The binder covers a patch of helix, strand and loop on a bacterial enzyme, a HAD hydrolase (family IA, variant 1) from Bacillota. The patch mixes acidic, basic and uncharged side chains, and the binder is a small helical protein of 87 residues. All structures and binding effects here are computed rather than measured, and may be mistaken.

Target sequence: MYRYAFFDLDGTLTDSSEGIINSIKYALEKKGYPIPDETELLKFIGPPLADSFAGYLNLPKDQAQDMVDTYREYFAVKGLFENRVYDGAESMLAKLNRAGVELVLATSKPEKFARQILEHFELDKYFEHVVGATLDGKLGRKSDIIKKALKDLEIKDHQQVIMIGDREYDISGANDSRLDSIGVLYGFGRREELSQAGATQIAESTEEVVKYVLGQDAN

Starting binder: SLTDEELVLAPHAIMKQIRKLAASGNPTIKRLFEQFRRIMDRLRAADSAQLEQMFRQGMELLRRAEAAARAAGIPVGKSKQLAKVRQ

Structure prediction before any mutation:
Amino acid sequence: MYRYAFFDLDGTLTDSSEGIINSIKYALEKKGYPIPDETELLKFIGPPLADSFAGYLNLPKDQAQDMVDTYREYFAVKGLFENRVYDGAESMLAKLNRAGVELVLATSKPEKFARQILEHFELDKYFEHVVGATLDGKLGRKSDIIKKALKDLEIKDHQQVIMIGDREYDISGANDSRLDSIGVLYGFGRREELSQAGATQIAESTEEVVKYVLGQDAN
Amino acid sequence: SLTDEELVLAPHAIMKQIRKLAASGNPTIKRLFEQFRRIMDRLRAADSAQLEQMFRQGMELLRRAEAAARAAGIPVGKSKQLAKVRQ
Repeated sequence: MYRYAFFDLDGTLTDSSEGIINSIKYALEKKGYPIPDETELLKFIGPPLADSFAGYLNLPKDQAQDMVDTYREYFAVKGLFENRVYDGAESMLAKLNRAGVELVLATSKPEKFARQILEHFELDKYFEHVVGATLDGKLGRKSDIIKKALKDLEIKDHQQVIMIGDREYDISGANDSRLDSIGVLYGFGRREELSQAGATQIAESTEEVVKYVLGQDAN
Repeated sequence: SLTDEELVLAPHAIMKQIRKLAASGNPTIKRLFEQFRRIMDRLRAADSAQLEQMFRQGMELLRRAEAAARAAGIPVGKSKQLAKVRQ
């Protein structure tokens, strides 16, 4: 049984694909870029947004940041609420709370937006701590966000912590701090991505996440 | 009266508030925080009567931590979650 469960937001607690895709489309159209098909747009979900724009459009860092700023014009107003909670996600958080597990949000989404989303869905009550990216991008990589969460909570025994996420970045970020991890299949990443990144467990449902965090699979 | 669900959430809300106060480094508040952490370790196995007892114990530790914070000039922030349970 873990004492701490660190959760990603996008693709782990919420299906944010509509809002993120619409915000990317808004930025691409406004800056005169063609809009790729949805398969390419979904790859933007997980890594830092500036890195995704820079890689996809072959942009220098300052121009990728301009794309992020444009994205946020739509996201802060509309995209933020083009979102839904996955079936079973709230029940999962409640069960872990009942077991005394401390819940921490660890997201590459700007912390301001992550807090707004948690409050909108009334999920903020389950979290002891929330760490997200800074708006200026100085803090945005999952490994650094996880390190900050560990430091803020003064966690010295990393074996008491498990990171739950849906993309390879969640798994590799956990590995950088020697945390165990659960890769979930109901989000945006595929089994191969999570397995190759070295996930400790792969879960097909929110119920399996609860089981792994509480250690109830010892049979 | 509080439901069992509210009684489970209340210790987590108390933990969050005491941790914020203990971040000041005040040794009295840190000791109260560690006492509360030991209560949290028993949450999983608690029945309804034990949840109510843990809630009362937690609220007393919180009251003592807030009193120590005020005596030391440490700001005591508001908590929406705790405002509901203090009724």

Each trial makes its swaps in the best design so far and is compared with it.

Trial 1. Does the binder swap Arg37Gln leave binding unchanged?

Prediction: No, binding goes up sharply. In the binder's second helix, Arg37 hydrogen-bonds to target Tyr4 but also lies near target Arg3, another positive charge. Neutral glutamine only brushes both. Relief from repulsion probably outweighs the lost hydrogen bond, and Gln37 is carried forward.

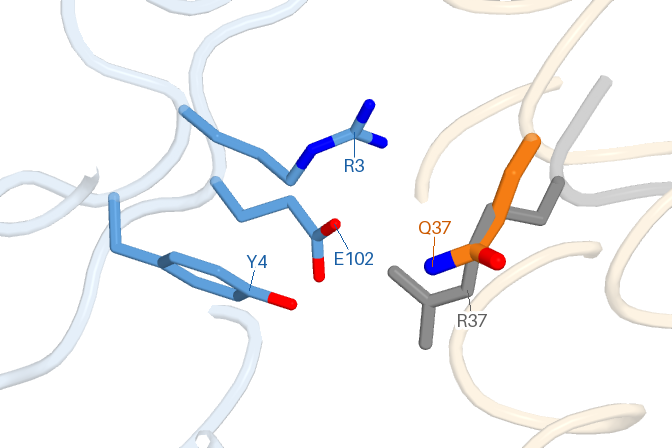
Arg37Gln beside target Arg3, Tyr4 and Glu102, with the old side chain gray, the new one orange and target residues blue. The close-ups each come from a single predicted structure, whose polar contacts are dashed; the description keeps to bonds found in a majority of the models.

Trial 2. Suppose Val8Tyr and Arg19Lys were introduced into the binder's first helix. What would happen to its binding?

Prediction: It would probably weaken greatly. Val8 rests against target Asn97 and Arg98, while Arg19 forms salt bridges with target Glu102 and Glu128 and leans on Leu153. The variant has no reliable placement on the target. Tyrosine may be too bulky, or lysine may bridge the glutamates less well, but the paired swaps cannot be judged separately. Both are dropped.

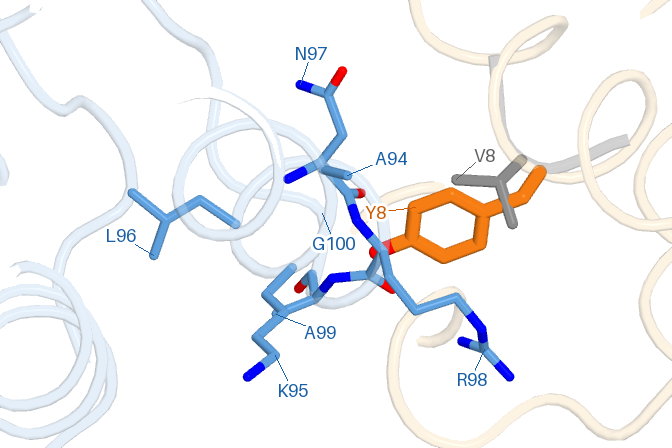
Val8Tyr, laid onto the earlier design's pose, near target Asn97 and Arg98.

Trial 3. Is Val8Ile likely to strengthen binding?

Prediction: No, it is probably neutral. Isoleucine keeps the binder's contact with target Arg98 but loses the one with Asn97. It is nonpolar and branched like valine, which may explain why it is tolerated. Val8 stays.

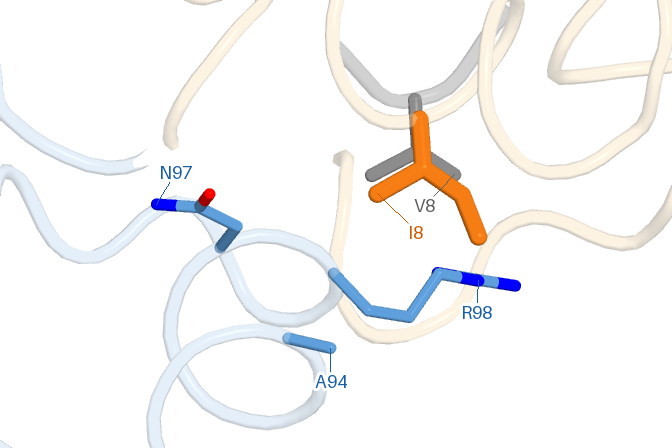
Val8Ile beside target Ala94, Asn97 and Arg98.

Trial 4. Does His12Asn leave binding unchanged?

Prediction: No, binding goes down steeply. His12, in the binder's first helix, hydrogen-bonds to the backbone of target Asn97 and fits against that residue and Gly100. With asparagine, no dependable complex emerges. Asparagine can also donate a hydrogen bond, but it probably lacks the reach and flat surface of the ring. His12 stays.

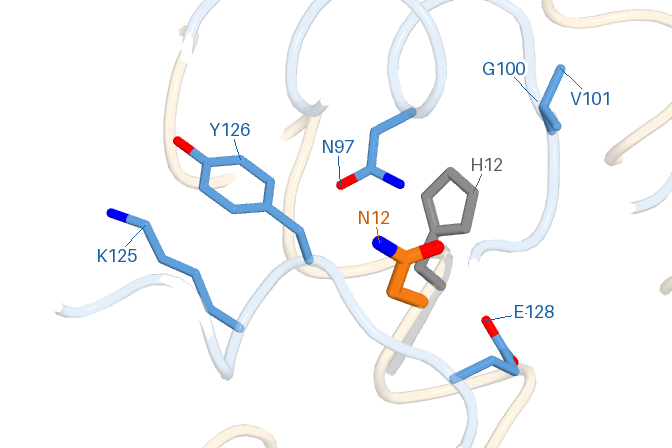
His12Asn, laid onto the earlier design's pose, near target Asn97, Gly100 and Tyr126.

Trial 5. Suppose Val8Glu were introduced into the binder. What would happen to its binding?

Prediction: It would probably be much weaker. Glutamate might seem a natural partner for target Arg98, yet the binder's position becomes uncertain once it replaces the valine nestled against Asn97 and Arg98. Since isoleucine is tolerated, this spot seems to suit nonpolar packing better than a charge that must shed water. The swap is discarded.

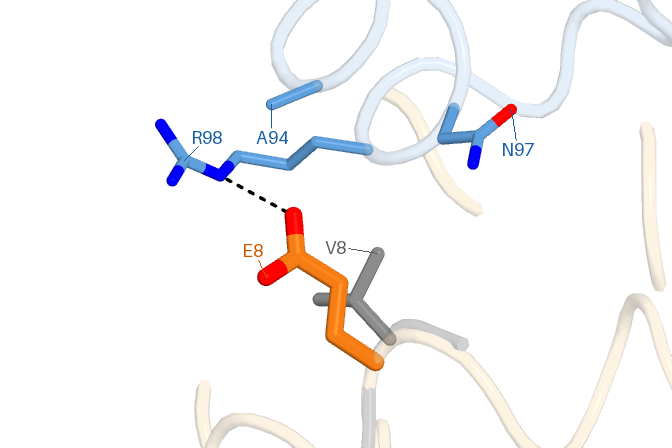
Val8Glu beside target Ala94, Asn97 and Arg98.

Trial 6. Is Met15Asn likely to strengthen binding?

Prediction: Yes, likely. In the best design so far, Met15 of the first helix only grazes target Glu102 and Glu128. Asparagine hydrogen-bonds to both. Its amide offers hydrogen-bond donors that methionine lacks, a plausible advantage beside acidic side chains. Asn15 is carried forward.

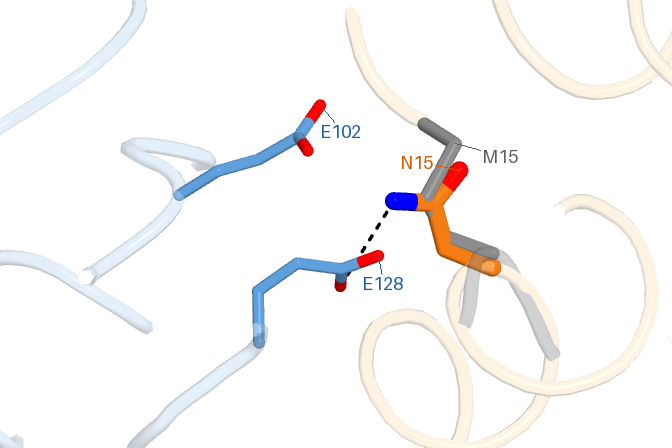
Met15Asn beside target Glu102 and Glu128.

Trial 7. Do Asp47Glu and Leu51Phe together leave binding unchanged?

Prediction: No, binding goes down by a wide margin. The binder's Asp47, in a loop, and Leu51, in the third helix, make only glancing contact with target Arg98, yet the variant finds no convincing pose. Such light contacts do not explain the loss, though the larger side chains might disturb the binder's own shape. Neither swap is kept.

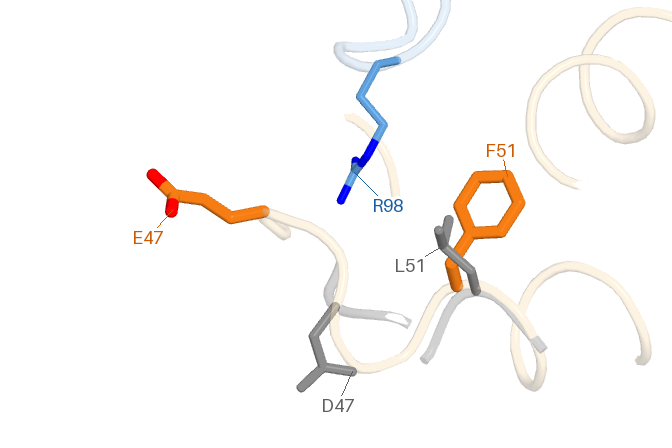
Asp47Glu and Leu51Phe, laid onto the earlier design's pose, near target Arg98.

Trial 8. Suppose Gln17His were introduced into the binder. What would happen to its binding?

Prediction: Probably little change at all. Position 17 belongs to the first helix, but neither glutamine nor histidine makes lasting contact with the target, so its chemistry seems to matter little to the interface. Gln17 stays.

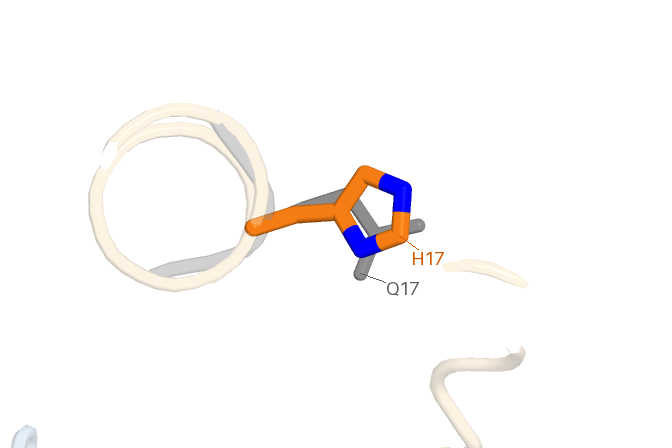
Gln17His, with no target residue close enough to be drawn.

Trial 9. Are Asn15Asp and Asp47Asn together likely to strengthen binding?

Prediction: No, they probably weaken it severely. The binder's Asn15 hydrogen-bonds to target Glu102 and Glu128, and Asp47 skims Arg98. After the swaps, the binder cannot be placed with confidence. Aspartate would remove the amide donors and put a negative charge beside the glutamates, which makes it the likelier cause, although the loop swap may contribute. Both are dropped.

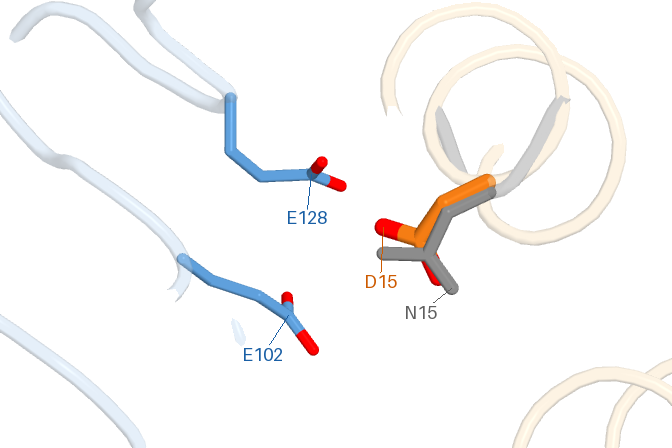
Asn15Asp, laid onto the earlier design's pose, near target Glu102 and Glu128.

Trial 10. Does Glu5Gln leave binding unchanged?

Prediction: Yes, essentially unchanged. Glu5, early in the binder's first helix, forms a salt bridge with target Lys125. Glutamine gives that up and only lightly touches Tyr126. The bridge appears to be worth little, perhaps because water competes for both charges. Glu5 stays.

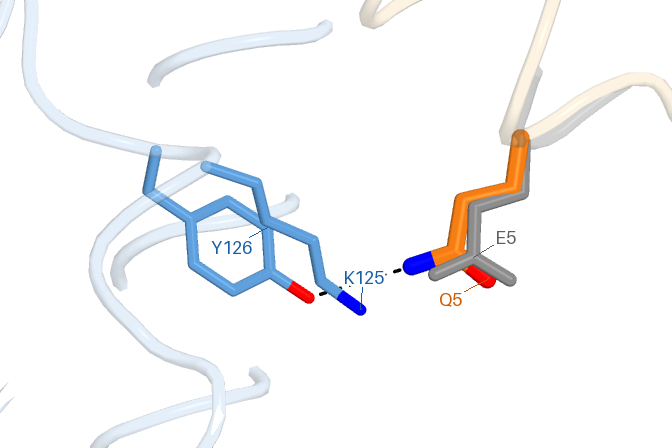
Glu5Gln beside target Lys125 and Tyr126.

Trial 11. Suppose Leu9Ile were introduced into the binder. What would happen to its binding?

Prediction: Probably very little. Both side chains reach from the first helix to lie against target Lys125 and Tyr126, so either nonpolar shape seems to serve. A salt bridge also appears between binder Lys80 and target Asp124, with no evident net benefit. Leu9 stays.

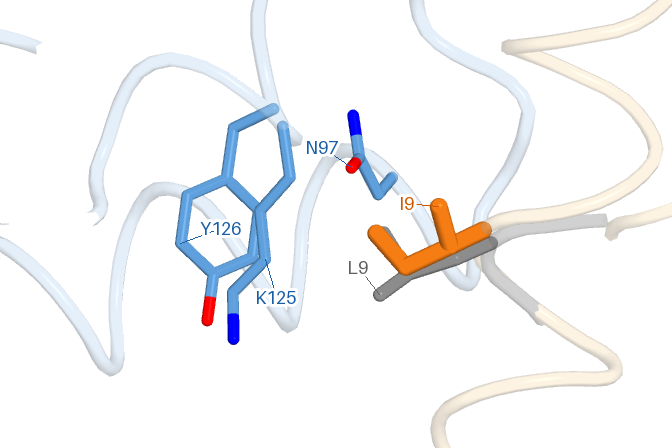
Leu9Ile beside target Asn97, Lys125 and Tyr126.

Trial 12. Are Arg44Met and Leu51Glu together likely to strengthen binding?

Prediction: No, they probably weaken it a great deal. Arg44, in the binder's second helix, sits against target Met1 and Ala99, while Leu51 hardly reaches Arg98. The variant lacks a trustworthy bound arrangement. Methionine removes a charged, hydrogen-bonding tip, and glutamate puts a charge where leucine may support the binder's fold. Either could be responsible, and neither is kept.

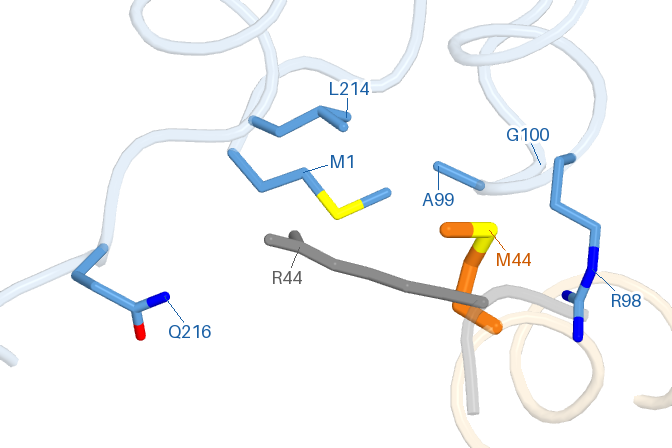
Arg44Met, laid onto the earlier design's pose, near target Met1, Ala99 and Leu214.

Trial 13. Do Pro11Leu and Ala23Lys together leave binding unchanged?

Prediction: No, binding goes up substantially. Neither original residue, both in the first helix, has steady contact with the target. Lys23 now reaches the backbone of target Asp152 and hydrogen-bonds to it. Leu11 still makes no lasting contact, but replacing proline may steady the helix. The credit cannot be divided between them. The salt bridge from binder Glu5 to target Lys125 disappears, again suggesting it is dispensable. Both swaps are carried forward.

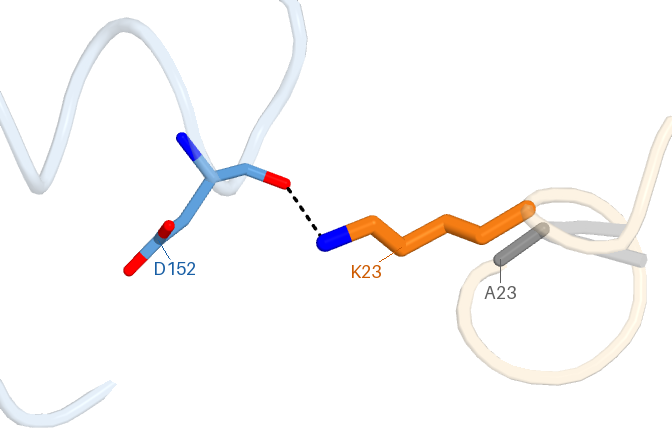
Ala23Lys beside target Asp152.

Trial 14. Suppose Leu43His and Leu51Val were introduced into the binder. What would happen to its binding?

Prediction: It would probably weaken a lot. Leu43, in the second helix, presses against target Arg98 and Gly100, and its backbone hydrogen-bonds to Arg98. Histidine keeps that bond and the Gly100 contact, loses the packing against Arg98, and adds hydrogen bonds to the backbone of Asn97, Arg98 and Gly100. Binder Asp4 gains a salt bridge with Arg98, which Val51, like leucine, only grazes.

The added polar contacts do not account for the decline. Lost nonpolar packing may be the cause, but so may the swap at position 51, since every variant that replaces Leu51 fares poorly, always alongside another swap. Both leucines stay.

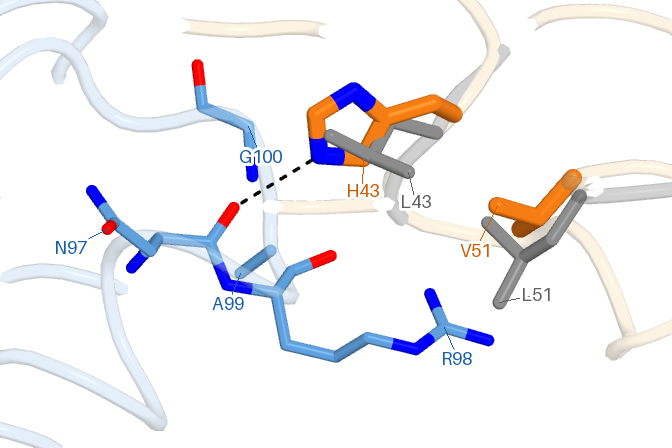
Leu43His and Leu51Val near target Asn97, Arg98, Ala99 and Gly100.

Trial 15. Are Arg19Gln and Gln81Lys together likely to strengthen binding?

Prediction: No, they probably weaken it considerably. Arg19's salt bridges to target Glu102 and Glu128 and its packing on Glu128 and Leu153 give way to faint contacts with Tyr4, Glu102 and Leu153. In the binder's fourth helix, Lys81 keeps glutamine's hydrogen bond to the backbone of target Lys125 and adds one to that of Phe127, but no longer rests against Lys125.

New contacts from binder His12, Lys16 and Lys23 to target Asn97, Glu128 and Glu154, respectively, do not appear to compensate. The lost salt bridges are the likeliest cause, though the swaps are not tested apart. Both are dropped.

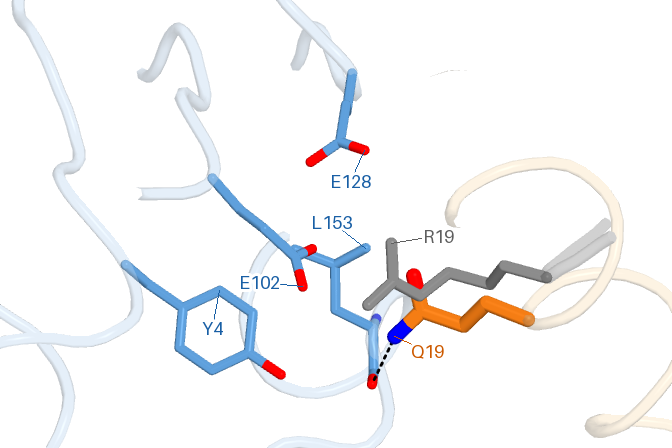
Arg19Gln beside target Tyr4, Glu102, Glu128 and Leu153.

Trial 16. Does Lys16Arg leave binding unchanged?

Prediction: Yes, about the same. Lys16, in the binder's first helix, lies against target Glu128. Arginine does too, and adds a hydrogen bond to the backbone of Phe127 with no clear gain. Either long, positive side chain seems acceptable, and Lys16 stays.

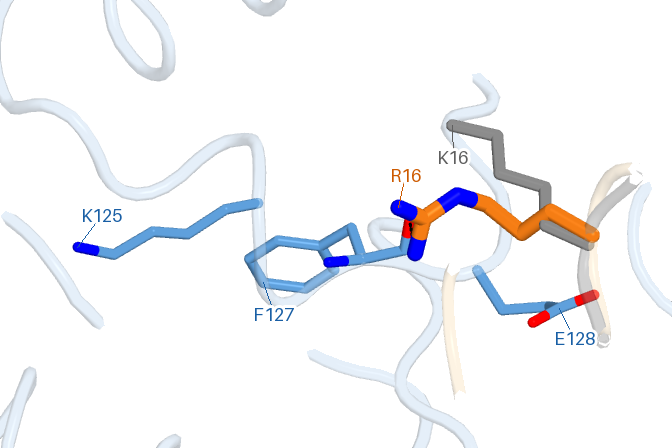
Lys16Arg beside target Lys125, Phe127 and Glu128.

The best design overall comes from trial 13 and carries Pro11Leu, Met15Asn, Ala23Lys and Arg37Gln. Its interface is modelled with confidence, and it is predicted to bind far better than the starting binder.

Final binder: SLTDEELVLALHAINKQIRKLAKSGNPTIKRLFEQFQRIMDRLRAADSAQLEQMFRQGMELLRRAEAAARAAGIPVGKSKQLAKVRQ

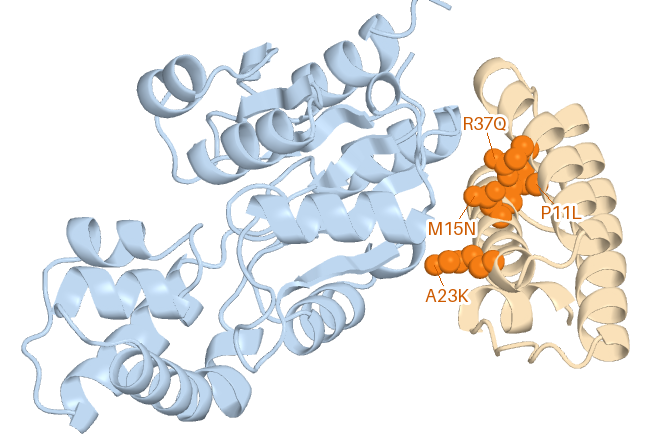
The whole final complex, with the target pale blue, the binder pale orange and the side chains that differ from the start shown as orange spheres.

On this target, the predictions favor a first helix that changes character along its length. Compact nonpolar side chains, valine or isoleucine at binder position 8 and leucine or isoleucine at 9, suit target Arg98, Lys125 and Tyr126. Position 12 favors histidine against the target's Asn97 backbone and Gly100. Farther along, target Glu102 and Glu128 favor a neutral hydrogen-bond donor at 15, lysine or arginine at 16 and, probably, arginine at 19. Leu11 and Lys23, the latter reaching target Asp152, are supported as a pair.

Elsewhere, the predictions favor neutral glutamine at binder position 37, which hydrogen-bonds to target Arg3 in the final complex. They also support retaining the arrangement in which the backbones of binder Leu43 and Ala46 hold target Arg98, Arg44 meets Ala99 and the Leu214 backbone, and Gln81 meets Lys125.

The clearest things to avoid are arginine at binder position 37, glutamate at 8 and asparagine at 12. Paired swaps also counsel caution over tyrosine at 8, aspartate at 15, and replacing Arg19, Leu43, Arg44, Asp47, Leu51 or Gln81. Extra hydrogen bonds and salt bridges do not by themselves ensure better predicted binding.